Researcher: A phenylalanine at the start of a row of hydrophobic helical residues marks this site on a bacterial amidinotransferase.

The target sequence: MTEVLEAPAGRLNMRPRREAGASATGSVTEQAPSRVVLVRPHHFTPNPETAADNSFQQRILHALLPSAARDASRAVAAAAYAEVTELGRTLGSLGIGVDLFDDSSAETPDSVFPNNWFSTHPDGTVTLYPMYAENRRAERREDILAHLQETHRVRRVVDYSSAERFGEYLEGTGSMVLDHRERLAYACRSRRLSGGLFAEFCRDFGYTPVLFDATDGDGVPVYHTNVMMSVGTDLALISSAMIRDVSQREHVLEVLRDSGRTVVGLSESQVNRFAGNCLELAGPGGRYLVLSTTAEASLTEEQRETISAHCTLVPVEVSTLEAAGGSVRCMIAGNHLPLR

The starting minibinder, 93 residues long: SDVELDKAQLRKYARMMRKAKDLVELAFAIALFIMFAYRKGRLKEAVEVAKELLEALRRDGDEHKAKIIKRLIEELKEELKARGGKPLGREPV

Here is the predicted structure of the unmutated complex.
């Protein structure tokens, strides 16, 4: 069912590249990828394993509109499908490479958020991650891996997914915000990120960990770091006020500034509108900060001016996915792999 | 405030309910409304917005939708009472 395959010996050139801080082609490492992987679900629904109250919605719909409840569920799925289709079309119109994969399974409701189960790296590595929710583990797909191996230089596949057997999790670039250029890994502690496994990832990839604690106003931990911050080429967005410990907050801000980024501070209210769940991508026309229309509407004029000095804002309508708790950054798996 | 921004979004879904041409469109708008209210912990505000919609539907003479929205209000109030008014969050994906 969900078997993560090691790259077979002799099928790939697995000779390691030894250049520190350079891509497999020897060029300067870019922060913004120019290619992405999207997954378009046919059967999207709020995930029953992570949304404890999915049954509440269905119970009410069946009580109010029994003849329409099934059709409404199909309409939610169709709207999510259309939102991914439009995201892909928008990115393609900017000259960004889009590999869009359909998911026809009814058993993987969060497949639309591929950023959690795998990541790609400029050194030619593809990494597979252990997932907290059991029904998300089936999101791992051999055909996506095979496609990447056929079209790009995949030097190795590093598979952490077996850690699930020991209750250890690391949900990819949902849990970690990676600076590929400076080799920094920003992460807040949560159930979706096991500290020992995070440290192992950082050692394996030569990343410096920047670990912190972040909570909302009710003291609830931020579960995925990528909802509260994003790191681009010259810009970082972060809700530093959600890092309640002043020493941790000041350290994270110092690291961001020392890495060469202009820091745009977000309020917790803006994070609740997904303003931190954005991703910088590169196309022939420049760099684009891709975010939802909800996120864009939350920005102040000053924030817009600061962002626009570094990249072009590209809003996309994903309100169906946002009602279920995910947004644009989560929908995109960056492709940092070198071409052949 | 976050509450007023969340109410504005709930009103957007309520306008979709008011404009819905058939029961499927109505159920879809209700689904989005409930998903948002639950995720944001805004069941109290959802009741308030649904009451505004009910009044608008009665002014429109739309008795069928008004009956459905009245029932929605009752279901939301029952859930709010069962939870003691406390917000519920879900983990982000």
């Amino acid at each position: 069912m969900t078997e993560v395959l090691e790259a077979p010996a002799g099928r790939l050139n697995m000779r390691p590249r030894r250049e520190a801080g350079a891509s497999a082609t020897g060029s300067v490492t870019e922060q913004a990828p120019s290619r992405v992987v999207l997954v378009r679900p046919h059967h999207f629904t709020p995930n029953p394993e992570t949304a404890a109250d999915n049954s509440f919605q269905q119970r009410i719909l069946h009580a109010l509109l029994p003849s329409a409840a099934r059709d409404a569920s199909r309409a939610v799925a169709a709207a999510a499908y259309a939102e991914v289709t439009e995201l892909g079309r928008t990115l393609g119109s900017l000259g960004i490479g889009v590999d869009l994969f359909d998911d026809s399974s009814a058993e993987t409701p969060d497949s639309v958020f591929p950023n959690n189960w795998f990541s790609t790296h400029p050194d030619g590595t593809v990494t597979l991650y252990p997932m907290y929710a059991e029904n998300r583990r089936a999101e791992r797909r051999e055909d996506i891996l095979a496609h990447l191996q056929e079209t790009h230089r995949v030097r190795r596949v590093v598979d952490y997914s077996s850690a699930e057997r020991f209750g250890e999790y690391l949900e990819g670039t949902g849990s970690m915000v990676l600076d590929h250029r400076e080799r920094l890994a920003y992460a807040c502690r949560s159930r979706r990120l096991s500290g020992g496994l995070f440290a192992e990832f950082c050692r394996d990839f030569g990343y410096t960990p920047v670990l912190f604690d972040a909570t909302d106003g009710d003291g609830v931990p931020v579960y995925h770091t990528n909802v509260m911050m994003s790191v681009g080429t010259d810009l970082a967005l972060i809700s530093s006020a959600m890092i309640r410990d002043v020493s941790q907050r000041e350290h994270v801000l110092e690291v961001l500034r020392d890495s060469g980024r202009t820091v745009v501070g977000l309020s917790e209210s803006q994070v609740n509108r997904f303003a931190g769940n954005c991703l910088e991508l590169a196309g022939p026309g420049g760099r684009y900060l891709v975010l939802s229309t909800t996120a864009e509407a939350s920005l102040t004029e000053e924030q817009r001016e600061t962002i626009s000095a570094h990249c072009t804002l590209v809003p996309v309508e994903v309100s169906t996915l946002e009602a279920a708790g995910g947004s644009v950054r989560c929908m995109i798996a960056g492709n940092h792999l070198p071409l052949r | 405030s976050d509450v007023e921004l969340d109410k504005a979004q709930l009103r957007k879904y309520a306008r979709m309910m008011r404009k819905a041409k058939d029961l499927v469109e109505l159920a879809f708008a209700i689904a989005l409304f409930i998903m948002f209210a639950y995720r944001k912990g805004r069941l109290k505000e959802a009741v308030e917005v649904a009451k505004e919609l009910l009044e608008a539907l009665r002014r429109d003479g739309d008795e069928h939708k008004a009956k459905i929205i009245k029932r929605l209000i009752e279901e939301l109030k029952e859930e709010l009472k069962a939870r003691g008014g406390k917000p519920l969050g879900r983990e982000p994906v």

How do they fit together?

Modeller: That phenylalanine is target F56, followed by I60, L61, L64 and L65. Binder helices 2 and 4 cover this row, helix 1 meets a polar patch at target S269, N272 and R273, and the tail reaches nearby loops. All structures and binding effects here are computed estimates, untested by experiment. Each variant is compared with the parent, the best design so far.

Researcher: What is the expected binding outcome of A27R?

Modeller: Probably greatly diminished binding. Binder A27, on helix 2, lightly contacts target L61, L65, A68 and A72. With arginine, the binder cannot be placed reliably, which suggests that a long, charged side chain does not fit this mostly nonpolar spot.

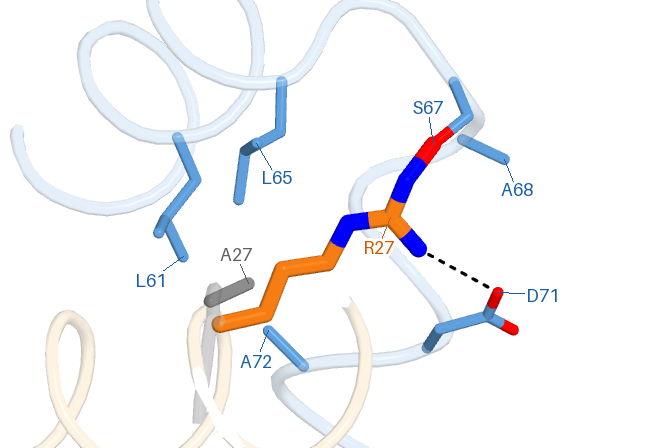
A27R near target L61, L65, A68 and A72, with the old side chain gray, the new one orange and target residues blue. Only one of the repeated predictions is pictured each time, with dashes for its possible hydrogen bonds; only those that persist from model to model count as bonds in the text.

Researcher: Is I34V+R39F positive, negative or null for affinity?

Modeller: Positive, the prediction says, so this becomes the parent. On helix 2, V34 keeps the contacts with target F56, Q57 and I60. Binder F39 gives up arginine's hydrogen bonds to the backbone of target E322 and A323 but still rests against F274 and G325. An aromatic ring may suit that surface, though neither substitution can be credited alone.

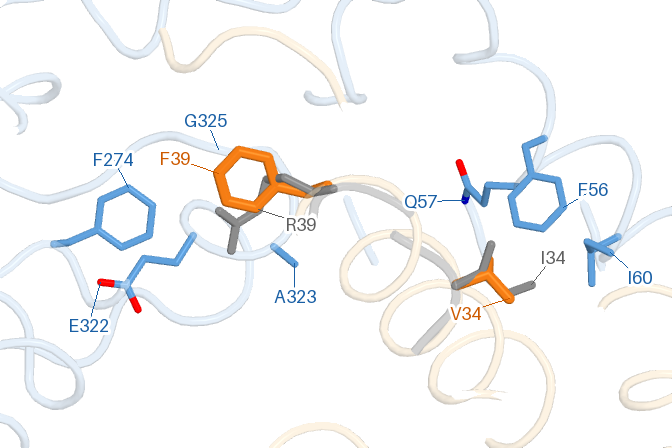
I34V+R39F with target F56, Q57, I60, F274 and G325.

Researcher: Is binding lost with M35S?

Modeller: Yes, predicted binding declines. Binder M35 reaches from helix 2 to target P46, Q57, V76 and A323, whereas serine retains only P46. The short, polar side chain probably leaves the pocket underfilled.

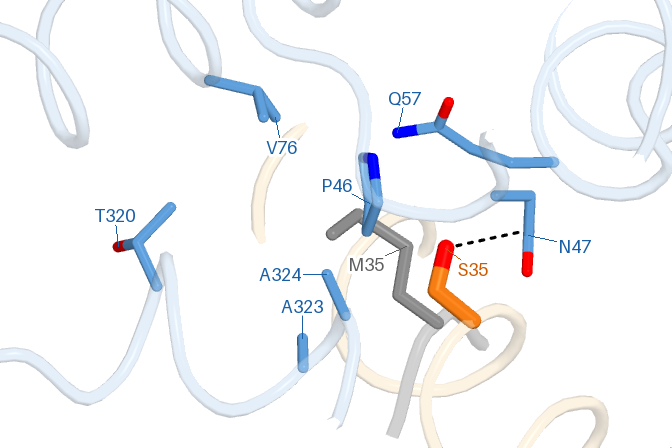
M35S among target P46, Q57, V76 and A323.

Researcher: Should F39K be avoided?

Modeller: Yes, modelled binding drops sharply. The ring's contacts with target F274 and G325 give way to a lysine contact with A324. Together with the earlier replacement of arginine, this suggests a preference for a hydrophobic ring over a flexible positive charge.

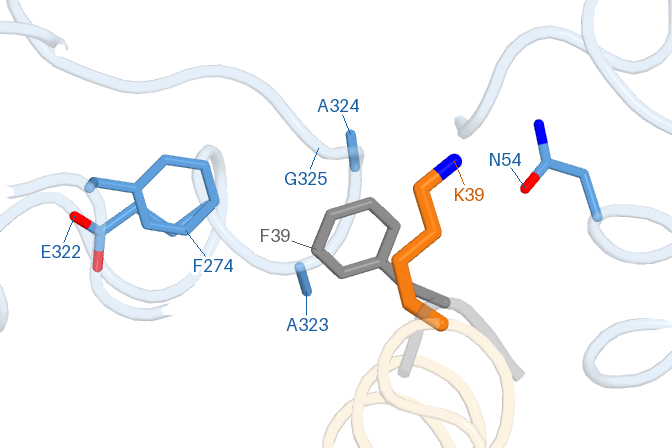
F39K beside target F274, A324 and G325.

Researcher: Does V93A improve binding to the target?

Modeller: No, it is predicted to be roughly neutral. V93, the binder's last residue, contacts target F113 and forms a backbone hydrogen bond with G325, while alanine only grazes target R191. The tip of the tail seems to contribute little, and the parent keeps valine.

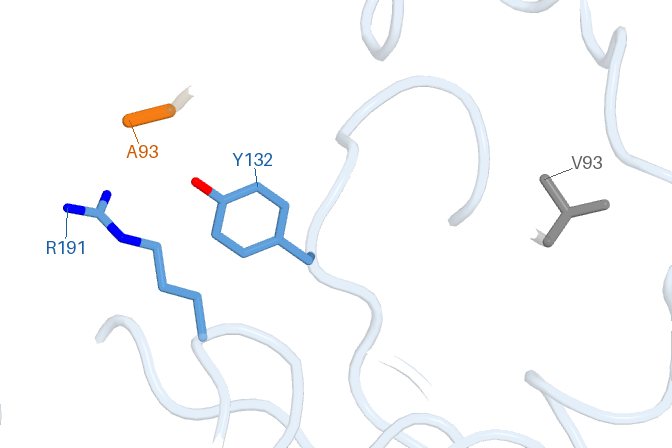
V93A near target Y132 and R191, with the old binder overlaid on the new pose.

Researcher: Does L23D favour binding or disfavour it?

Modeller: The prediction favours it, and D23 is carried forward. On helix 2, leucine only brushes target L65, S67 and A68, while aspartate settles against L65. A polar residue may suit this peripheral position, and aspartate often stabilizes the start of a helix, but the contacts alone don't establish the cause.

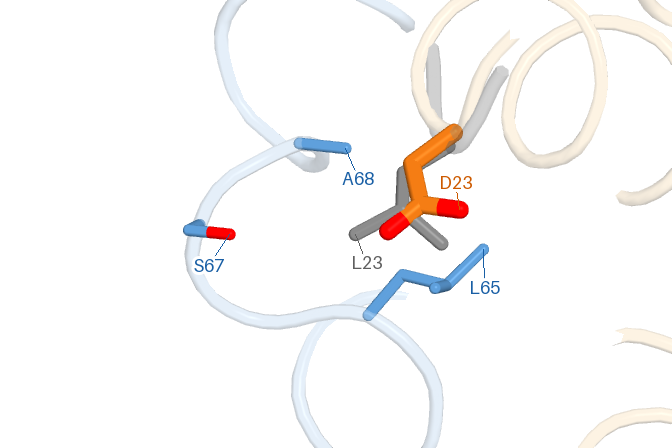
L23D beside target L65, S67 and A68.

Researcher: What outcome is expected from V24A?

Modeller: Probably diminished binding in the model. Binder V24, also on helix 2, lies against target D71. Alanine loses that contact and barely reaches target A68, so valine's extra bulk appears useful, even though binder A27 and M35 gain contacts in this variant.

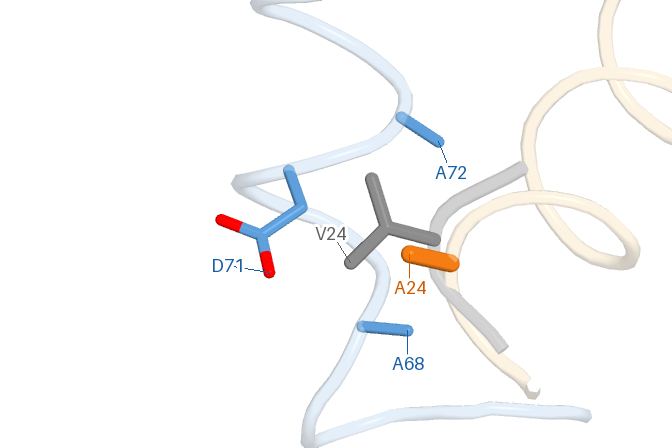
V24A facing target A68, D71 and A72.

Researcher: How does D2Q rate for affinity: positive, negative or null?

Modeller: Null, as computed, and D2 stays. On helix 1, aspartate hydrogen-bonds to target S269 and has a backbone hydrogen bond with R273. Glutamine instead touches target E268 and bonds to N272, while the salt bridge from binder D6 to target R273 disappears. The gains and losses plausibly cancel.

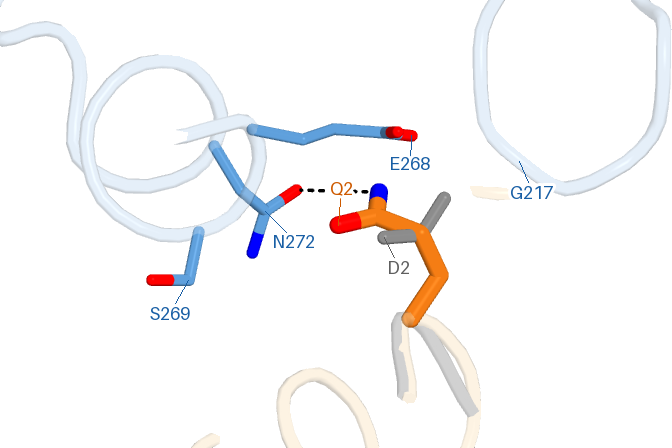
D2Q near target E268, S269 and N272, with the old binder overlaid on the new pose.

Researcher: Is binding lost with E75L?

Modeller: No, a gain is predicted, making this the new parent. On helix 4, glutamate contacts target I60, and its initial salt bridge to R59 is already absent by this stage. Leucine spans both target I60 and L64, presumably a better match for the hydrophobic row than a charged group.

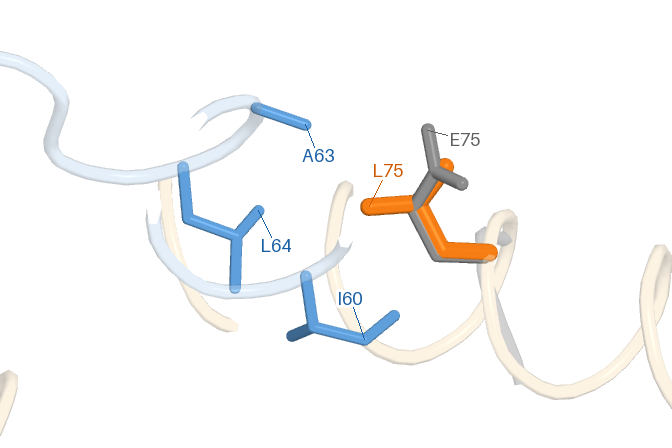
E75L with target I60, A63 and L64, the old binder superimposed on the new pose.

Researcher: Should L32P be avoided?

Modeller: Yes, expected binding falls steeply. Binder L32 only skims target T320 and A323, and proline makes no consistent contact. So little direct contact is lost that the likelier cause is distortion of helix 2. Consistent with that, binder A27 and A31 lose their packing against target L65 and L61, respectively.

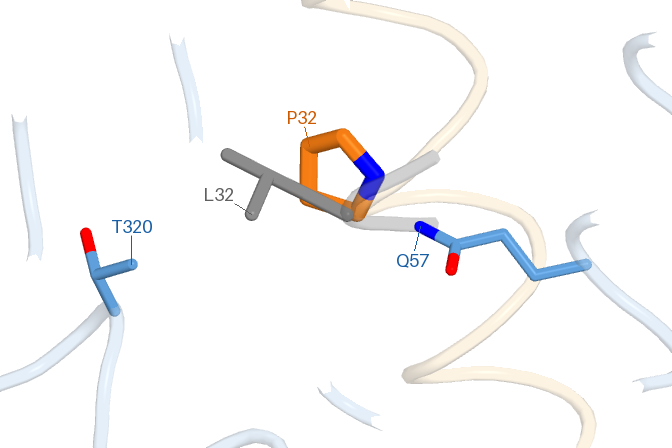
L32P near target Q57 and T320.

Researcher: Does D2P improve binding?

Modeller: No, it makes predicted binding worse. In this parent, binder D2 hydrogen-bonds to target S269 and N272, which proline hardly touches. Since glutamine is tolerated, hydrogen bonding may matter more than charge here, though proline could also alter the backbone.

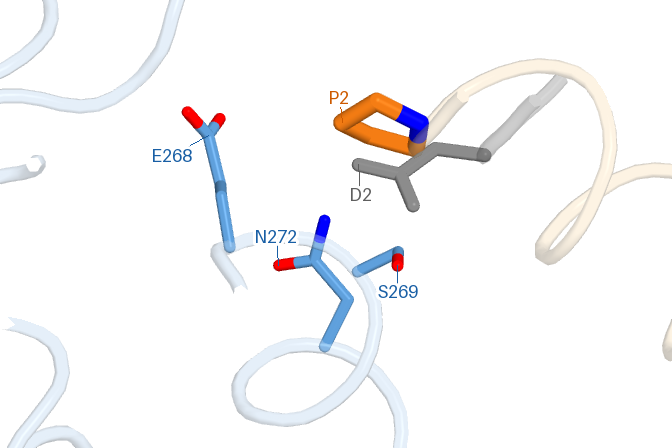
D2P beside target E268, S269 and N272.

Researcher: Does D23V+R90Y favour binding or disfavour it?

Modeller: It disfavours binding in the model. Binder V23 keeps target L65 and adds A68, but binder V24 and A27 lose their contacts with those residues. In the tail, R90's salt bridge to target D110 is exchanged for glancing tyrosine contacts with V220 and Y223. Either substitution, or both, could be responsible.

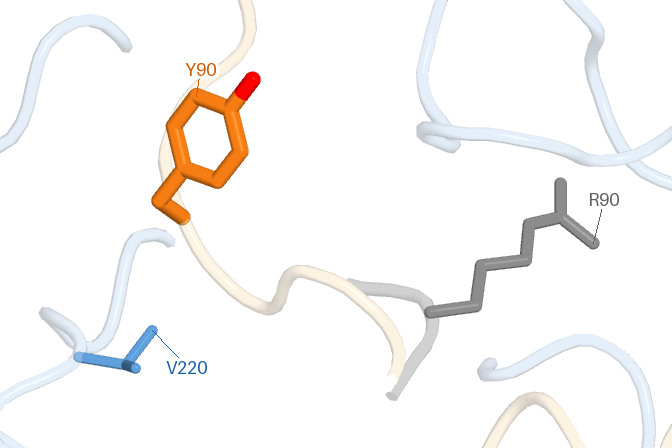
R90Y near target V220, with the old binder overlaid on the new pose.

Researcher: What is the expected outcome of M35F+R71S?

Modeller: Much weaker binding is expected. Binder F35 retains target Q57 and A323 but trades V76 for P46, and binder F39 loses target F274 and G325. On helix 4, S71 scarcely reaches target L64, which arginine leans against. The rigid ring may disturb helix 2's fit, but its effect cannot be separated from the serine's.

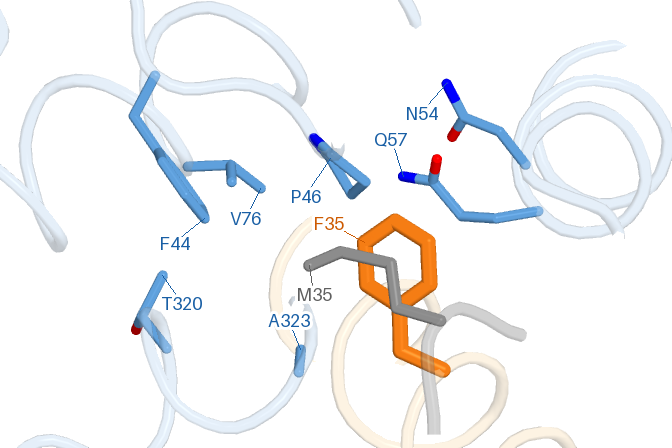
M35F among target P46, Q57, V76 and A323.

Researcher: Is L75V positive, negative or null for affinity?

Modeller: Most likely null, going by the prediction, so leucine remains. Valine keeps target I60 but loses L64. Given the glutamate result, being nonpolar seems more important at binder position 75 than reaching both.

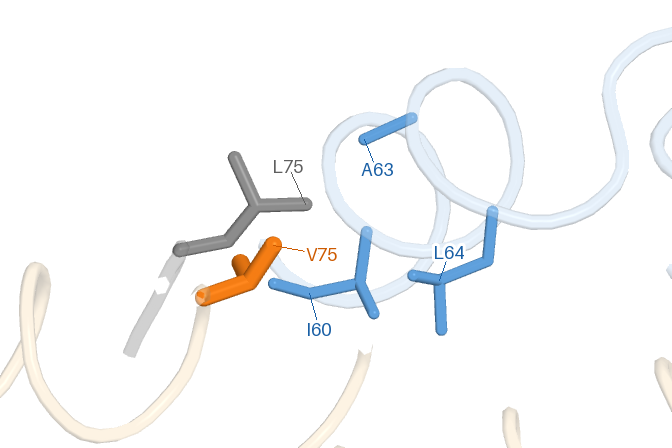
L75V beside target I60, A63 and L64.

Researcher: Is binding lost with F28L?

Modeller: Yes, computed binding declines greatly. Both side chains extend from helix 2 to target A75 and V76, so the local contacts don't explain the drop. The ring may fill the space more completely and steady the binder, since V24 and the tail also lose contacts without it.

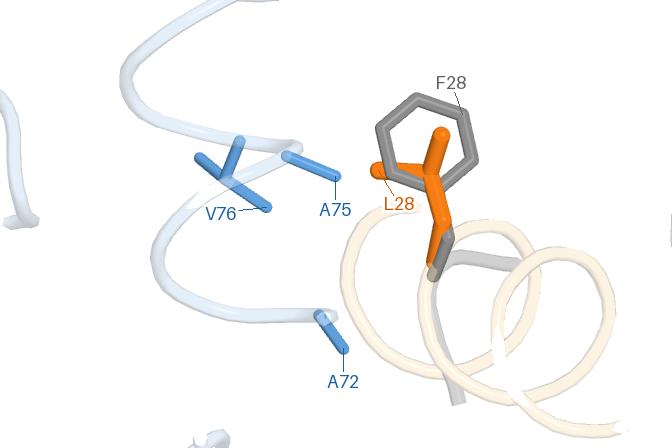
F28L facing target A72, A75 and V76.

Researcher: Should A27G be avoided?

Modeller: No, it boosts predicted binding and is kept. Binder A27 rests on target L65, whereas glycine only lightly touches L61, L65 and A72. No added contact accounts for the gain. Together with the arginine result, it suggests that space between the helices is tight.

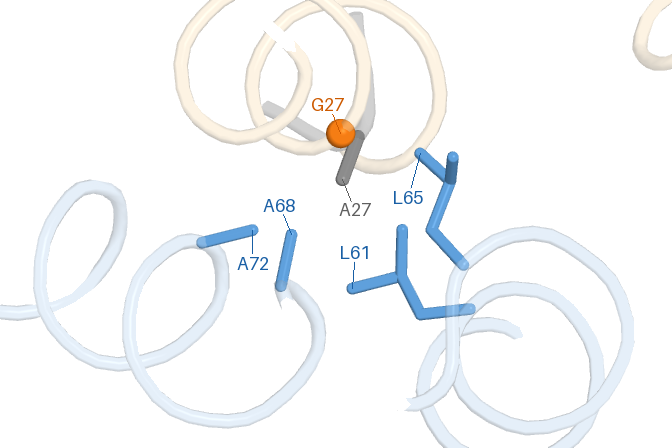
A27G near target L61, L65, A68 and A72.

Researcher: Which design is best overall?

Modeller: The one carrying L23D+A27G+I34V+R39F+E75L, which is predicted to bind far better than the start, with a confidently modelled interface.

Its sequence: SDVELDKAQLRKYARMMRKAKDDVELGFAIALFVMFAYFKGRLKEAVEVAKELLEALRRDGDEHKAKIIKRLIELLKEELKARGGKPLGREPV

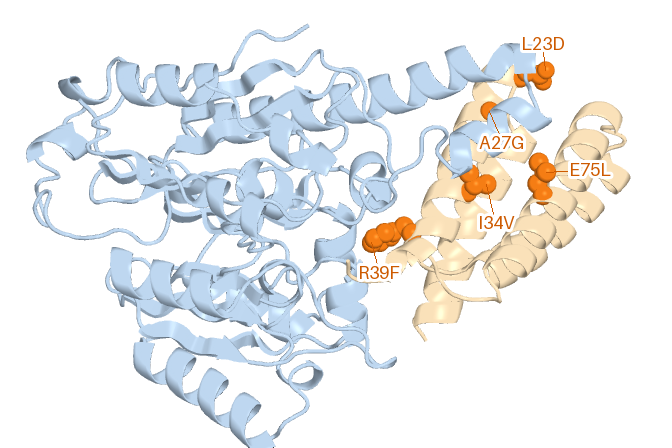
The final complex, with the target pale blue, the binder pale orange and side chains that differ from the start as orange spheres.

Researcher: What does this target want from a binder?

Modeller: The predictions favour a largely hydrophobic face on helices 2 and 4. On the binder, that means phenylalanine at 28 against target A75 and V76, methionine at 35 between target P46 and A323, phenylalanine at 39 by target G325, and leucine or valine at 75 against target I60. Binder position 27 does best with glycine, 24 with valine rather than alanine, and 23 with aspartate. Position 2 accepts either hydrogen-bonding side chain tried, and 93 tolerates shortening. The predictions argue against arginine at 27, lysine at 39, smaller side chains at 24, 28 or 35, and proline at 2 or 32.